# Fitting a minibinder to Thermococcus gamma-glutamylcyclotransferase

The binder covers a surface of Thermococcus gamma-glutamylcyclotransferase where loops, helices and strands meet, mixing aliphatic, aromatic and acidic side chains. All structures and binding outcomes here come from computer prediction, and none was measured experimentally.

Target sequence: MVMKIAVYSTLRKGKPLHGYLRDGKFLGEEWIEGYDLYVDVLPYAVKGKRRLKVEVYEVSRETFEEINHMEVNAGYKPVEVDTRFDRTILWKWGA

Starting binder, 93 residues: SSPRDRRRGREIEREARRIAREIERRGFVSSRILRELREMLEGLRRLKRRGAISRRLKRVVKNLLIILLANTDQPPDLVLVIVSASAILGPDR

In silico complex, binder last:
């Protein structure tokens, strides 16, 4: 079973945590609606009225669970977002 | 906030400034510094739960995080601490 994830910060291509994706398949870039991006120390995706550019990857369930554990432990929340690649998970800041 | 919370916040500020200076000089994070950063993260979590992170403390720690990103090769262990601290502190509006 495979999972689709959308990433916008440290998991992006060329960023320090990209290795968490392991051999995941890059599907493409996409703009998703309903998130504001605040750039401070790191980018924060916050539920809002703007759009957010993301990289979408297809990953194994094992890879997804490892990323989710890391993101949730850091304090981010997984949410489903609409993309042209079907059901996709993004980790946002805030409730 | 309580006097104890304010004191703890000031301790974290001093620790953050000291670490920032050391990293600007050295350009990498030793095992000792990584442990100190993790201890700082726990202190921030406790203050966050008490609603006691001051604007100054937030600014001082964010400056440290910027220095870590700018002056190191960003090893994953360090980046995980930075991500966690960023989440605790939250965006500026």
């Amino acid at each position: 079973m495979v999972m689709k994830i959308a990433v916008y910060s440290t998991l992006r291509k060329g960023k320090p945590l990209h290795g968490y994706l392991r051999d995941g398949k890059f599907l493409g870039e996409e703009w998703i609606e309903g998130y504001d991006l605040y750039v401070d120390v790191l980018p924060y995706a916050v539920k809002g009225k703007r759009r957010l550019k993301v990289e979408v990857y297809e990953v194994s369930r094992e890879t997804f669970e490892e990323i989710n554990h890391m993101e949730v432990n850091a304090g981010y929340k997984p949410v489903e977002v609409d993309t042209r690649f079907d059901r996709t998970i993004l980790w946002k800041w805030g409730a | 906030s309580s006097p104890r919370d304010r004191r703890r916040g000031r301790e974290i500020e001093r620790e953050a400034r000291r670490i920032a200076r050391e990293i600007e000089r050295r350009g990498f994070v030793s095992s000792r510094i990584l442990r100190e950063l993790r201890e700082m993260l726990e202190g921030l979590r406790r203050l966050k739960r008490r609603g006691a992170i001051s604007r100054r403390l937030k600014r001082v720690v964010k400056n440290l995080l910027i220095i870590l990103l700018a002056n190191t090769d960003q090893p994953p262990d360090l980046v995980l601490v930075i991500v966690s601290a960023s989440a605790i502190l939250g965006p500026d509006r």

Each candidate carries substitutions in the binder and is compared with the parent sequence, the best design up to that point.

## The tail loop and neighboring helices

What does P91V do in the binder's tail loop? The candidate ranks far worse. Pro91 rests against the target's Tyr38, Tyr44 and Trp93, whereas the valine version cannot be docked reliably. Proline's rigid ring probably both shapes the loop and suits these aromatic faces.

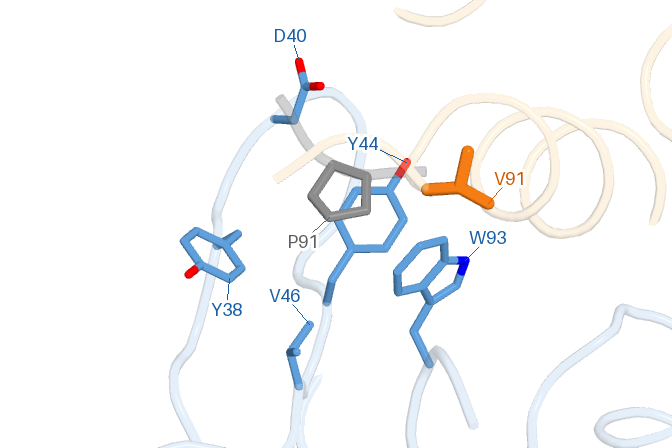
P91V overlaid on the parent's pose, with the old side chain gray, the new one orange and target residues, including Tyr38, Tyr44 and Trp93, blue. Here and below, any dashes link polar atoms that lie close in one sampled model; the discussion ignores those that don't recur across predictions.

How does L80S fare on helix 4? It is predicted to destabilize the complex greatly. Leu80 lies against the target's Leu17 and Met70, and with serine the binder's placement becomes uncertain. A small polar side chain likely leaves this greasy patch uncovered.

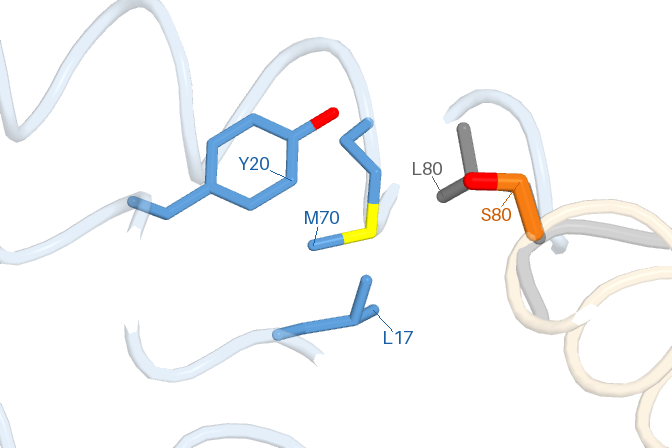
L80S beside target Leu17, Tyr20 and Met70.

What follows from K62Y on helix 3? The modelled interface deteriorates sharply. Lys62 touches the target's Val41 and forms a salt bridge with its Asp40. Tyrosine cannot supply that charge, which may explain why no dependable binding arrangement emerges.

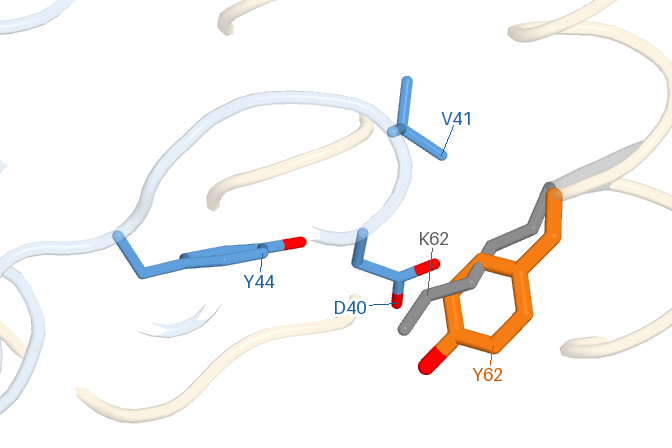
K62Y overlaid on the parent's pose near target Asp40, Val41 and Tyr44.

## Helix 4 and the target's helical edge

What happens with V83K, midway along helix 4? This candidate is far superior by the score and becomes the parent sequence. Valine touches the target's Leu42 and Tyr76. Lysine keeps both, adds Met70 and Ala74, and forms a salt bridge with Glu71. Its long hydrocarbon stem apparently covers nonpolar surface while delivering a charge to the acid.

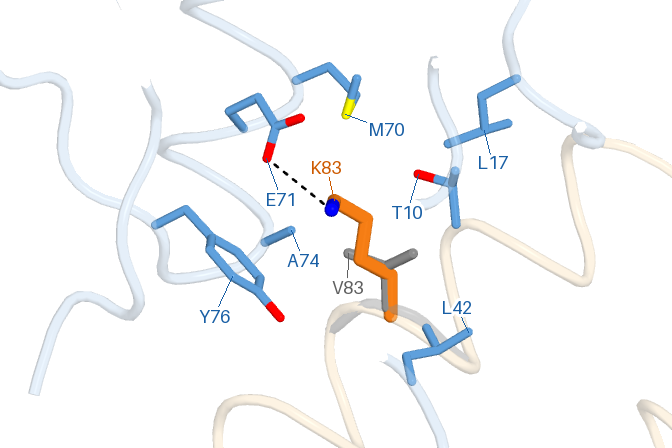
V83K among target Leu42, Met70, Glu71, Ala74 and Tyr76.

How does S84I/P91R compare, spanning helix 4 and the tail? It ranks far worse. In the parent, Ser84 grazes the target's Asn73 and Ala74, and Pro91 meets the aromatic cluster. The candidate has no trustworthy pose, so neither substitution can be singled out, although losing proline echoes P91V.

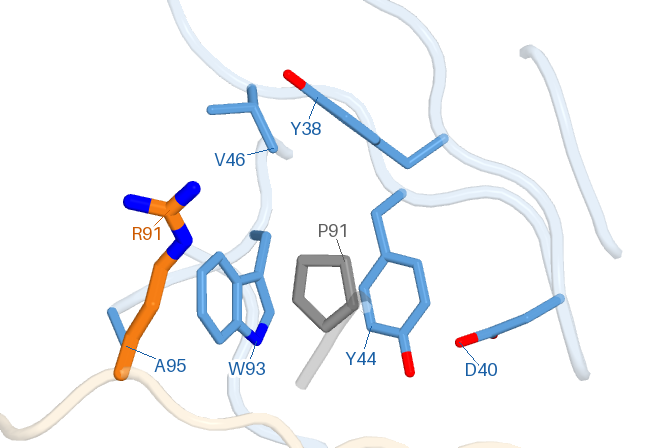
P91R overlaid on the parent's pose near target Tyr38, Tyr44 and Trp93.

What is the effect of K83S? It is predicted to diminish binding greatly. Serine loses the target's Glu71 and Met70 and only brushes Leu42, Ala74 and Tyr76. Both length and charge are gone, and small packing gains by neighboring binder residues do not appear to compensate.

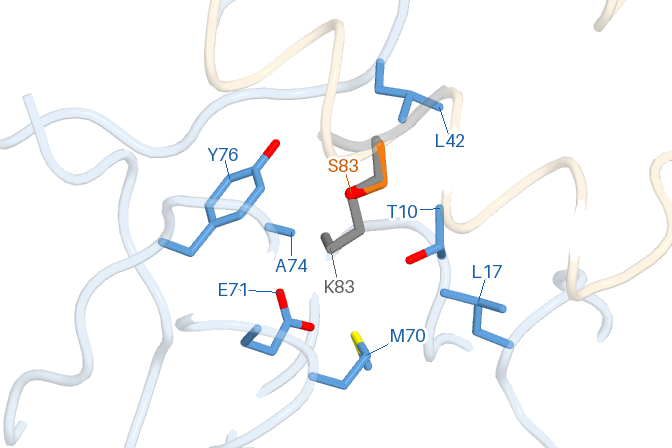
K83S near target Leu42, Met70, Glu71 and Tyr76.

## Helix 3 and the target's Asp40–Val41 loop

Where does L69V on helix 3 rank? Far below the parent. Leu69 packs against the target's Val41, which the shorter valine hardly reaches. The binder's Lys62 and Ser86 also lose contact with Val41, suggesting that leucine helps seat several residues around it.

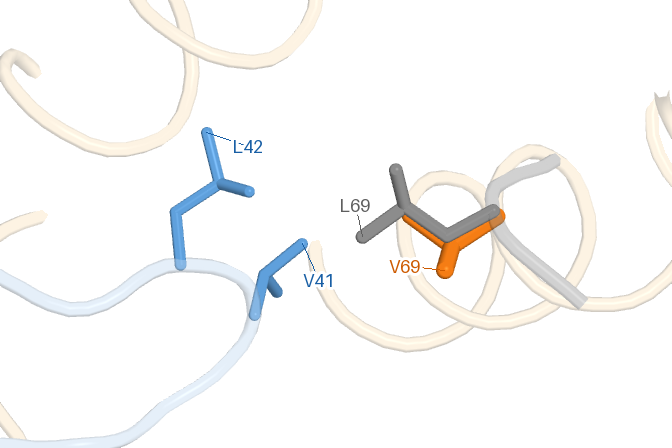
L69V beside target Val41 and Leu42.

What comes of R26T/I66R, on helices 1 and 3? The modelled interface improves, and both substitutions enter the parent sequence. Position 26 has no lasting target contact either way. Ile66 only skims the target's Val41, while arginine packs against it and forms a salt bridge with Asp40. That makes I66R the likelier contributor, though it is not tested alone.

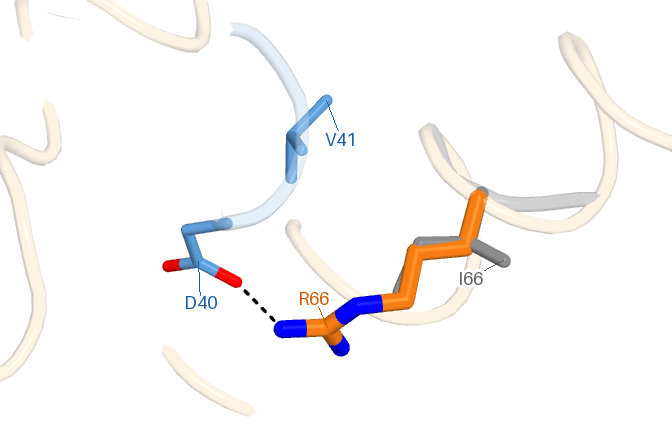
I66R beside target Asp40 and Val41.

How does K62H/P76R perform, on helices 3 and 4? It is inferior by the score. Histidine, mostly uncharged, keeps the target's Val41 but loses the Asp40 salt bridge. Pro76 lightly touches target Pro16 and Leu17, whereas arginine lies against Tyr20. The lost charge pair may outweigh that gain, but the effects cannot be separated.

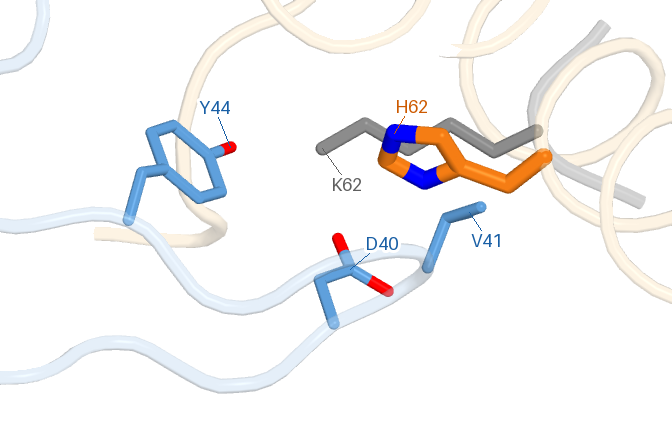
K62H near target Asp40, Val41 and Tyr44.

## Helix 4 and the tail beside it

What does I82W/S84M do on helix 4? It is predicted to destabilize the complex severely. Tryptophan adds the target's Val41 to isoleucine's Leu42 contact, and methionine settles against Ala74. Meanwhile, binder Ser86 shifts from Val41 to Leu42 and loses a hydrogen bond to target Tyr44. The added bulk may disturb the helix's fit, with either substitution potentially responsible.

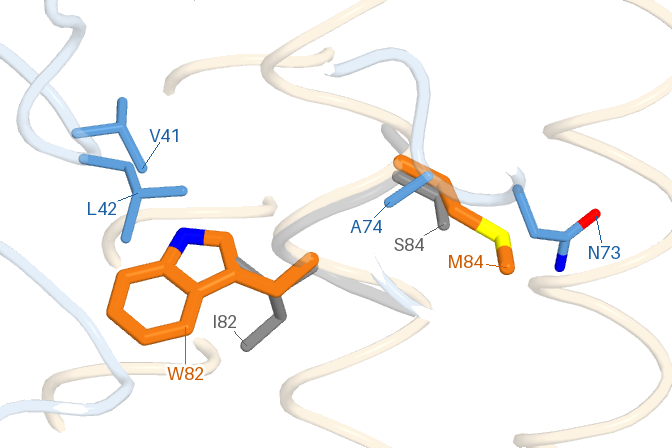
I82W/S84M near target Val41, Leu42, Asn73 and Ala74.

How does S84D fare? It ranks about level with the parent, which is retained. Aspartate turns serine's glancing contact with the target's Asn73 into a hydrogen bond, but binder Ser86 loses its backbone hydrogen bond to target Tyr44. These and other shifts seem to cancel.

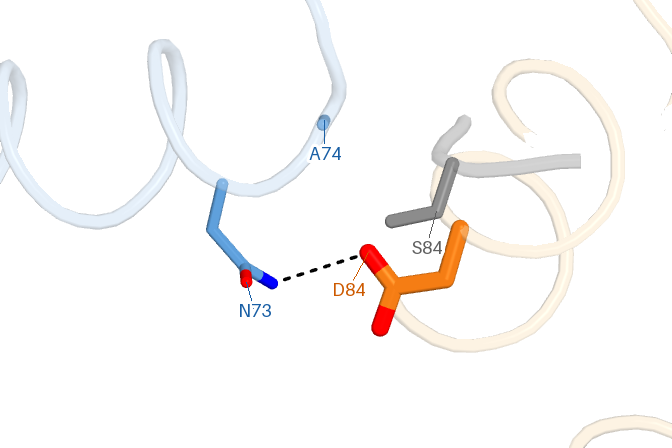
S84D beside target Asn73 and Ala74.

What about K62R/P91Q, in helix 3 and the tail? The modelled interface deteriorates badly. Arginine preserves the salt bridge to the target's Asp40 but leaves Val41, while glutamine keeps Tyr44 and Trp93 but leaves Tyr38. Proline loss is again a plausible cause, though arginine may share responsibility.

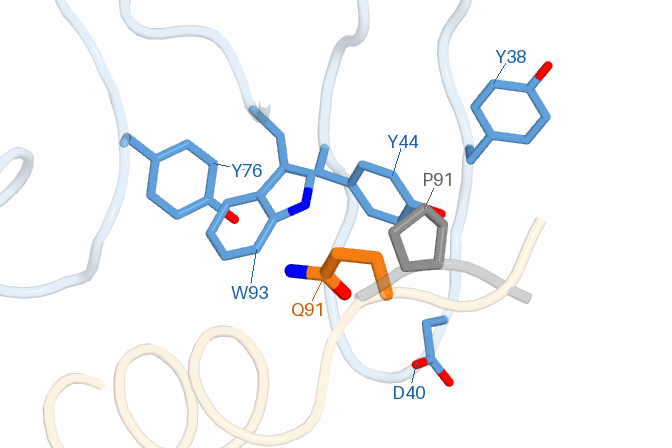
P91Q near target Tyr38, Tyr44 and Trp93.

What is the result of S84N? Predicted binding is essentially unchanged, and the parent stays. Like serine, asparagine only grazes the target's Asn73 and Ala74. Elsewhere, binder Leu80 gains target Tyr20 while binder Ser86 loses its hydrogen bonds to Tyr44. Position 84 seems tolerant of short polar residues.

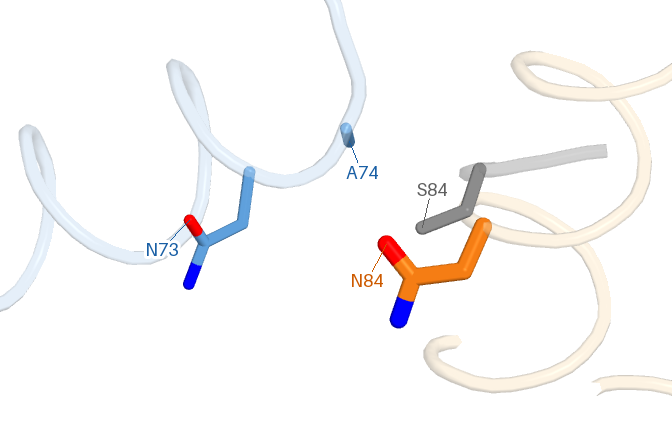
S84N beside target Asn73 and Ala74.

How does S86H compare, near the end of helix 4? It ranks worse. Serine touches the target's Val41 and hydrogen-bonds to Tyr44. Histidine contacts Asp40, Val41, Leu42 and Tyr44, and hydrogen-bonds to the Val41 backbone instead. However, binder Ala87 loses target Tyr76 and its hydrogen bond to Trp93, and binder Pro91 loses Tyr38. The polar ring may fit awkwardly despite touching more.

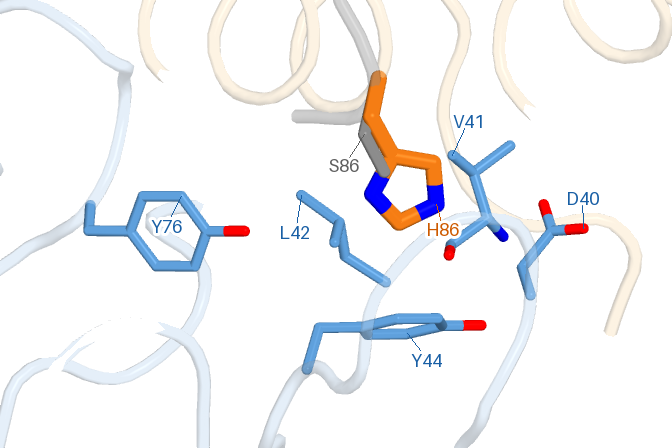
S86H among target Asp40, Val41, Leu42 and Tyr44.

What follows from K83D/D92K, in helix 4 and the tail? The pair is far inferior by the score. Asp83 hydrogen-bonds to the target's Tyr76 but loses Met70 and Ala74, and puts a negative charge where lysine paired with Glu71. Lys92 removes a like-charge encounter with target Asp40 and makes a backbone hydrogen bond to it. Given K83S, position 83 is the stronger suspect.

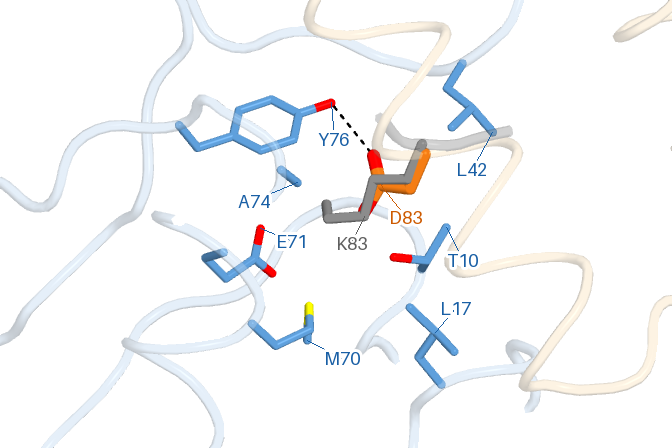
K83D near target Leu42, Glu71 and Tyr76.

What does S84E do? It is predicted to diminish binding. Glutamate packs against the target's Ala74, which serine only brushes, and the contacts do not explain the decline. Since aspartate is tolerated, length seems a likelier problem than charge alone.

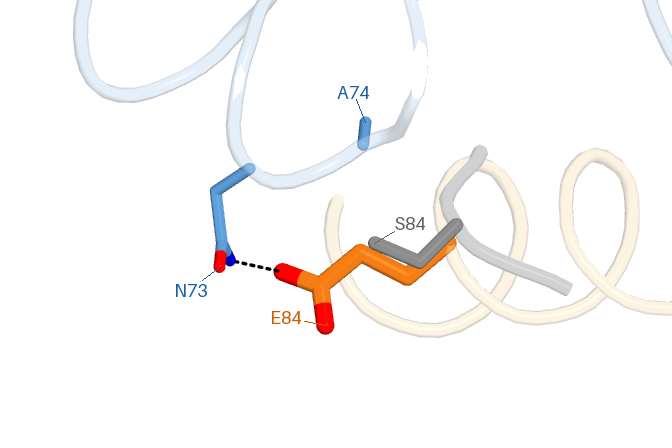
S84E beside target Asn73 and Ala74.

How does S86L fare? It is predicted to boost binding and is carried forward. Leucine gives up serine's hydrogen bonds to the target's Tyr44 and covers both Val41 and Leu42. Binder Ala87 loses Tyr76 and Trp93, as with S86H, but gains target Ala74, and binder Lys83 trades Tyr76 for Leu17. Leucine's nonpolar side chain probably suits this aliphatic patch better than serine or histidine.

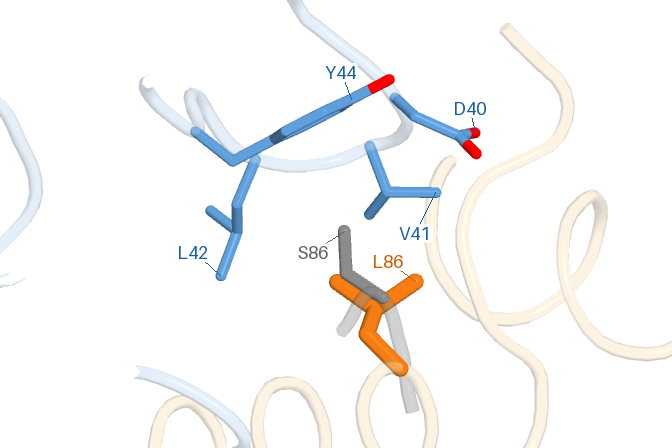
S86L near target Asp40, Val41, Leu42 and Tyr44.

## What the target wants from a binder

The best design overall carries R26T/I66R/V83K/S86L. It ranks far better than the start and has a confidently predicted interface.

Final binder: SSPRDRRRGREIEREARRIAREIERTGFVSSRILRELREMLEGLRRLKRRGAISRRLKRVVKNLLRILLANTDQPPDLVLVIKSALAILGPDR

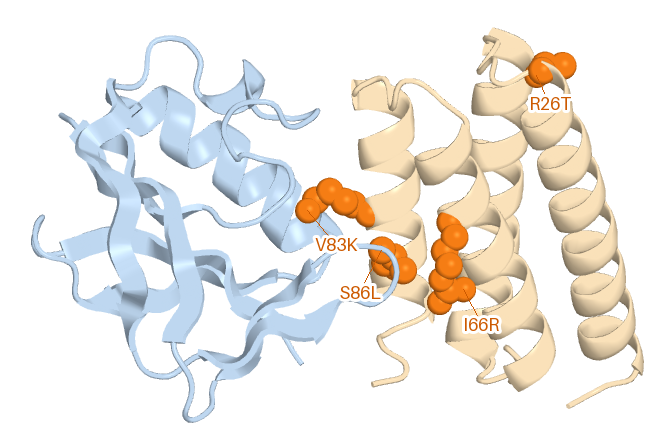
The final complex, with the target pale blue, the binder pale orange and side chains differing from the start as orange spheres.

The predictions favor nonpolar packing flanked by positive charges. Lys83 offers the reach and charge to meet the target's Glu71, while Lys62 and Arg66 pair with its Asp40. Leucines at binder positions 69 and 86 cover target Val41, with Leu86 and Ile82 also meeting Leu42. Binder Leu80 covers target Leu17, Tyr20 and Met70, and Pro91 rests on Tyr44 and Trp93.

Position 84 does best in these models when short and polar. The predictions discourage shortening residues 69, 80 or 83, removing the charge at 62, placing histidine at 86, or replacing Pro91. Extra contacts alone are a poor guide: what the models appear to favor is a side chain matching both the space and the chemistry of the target surface.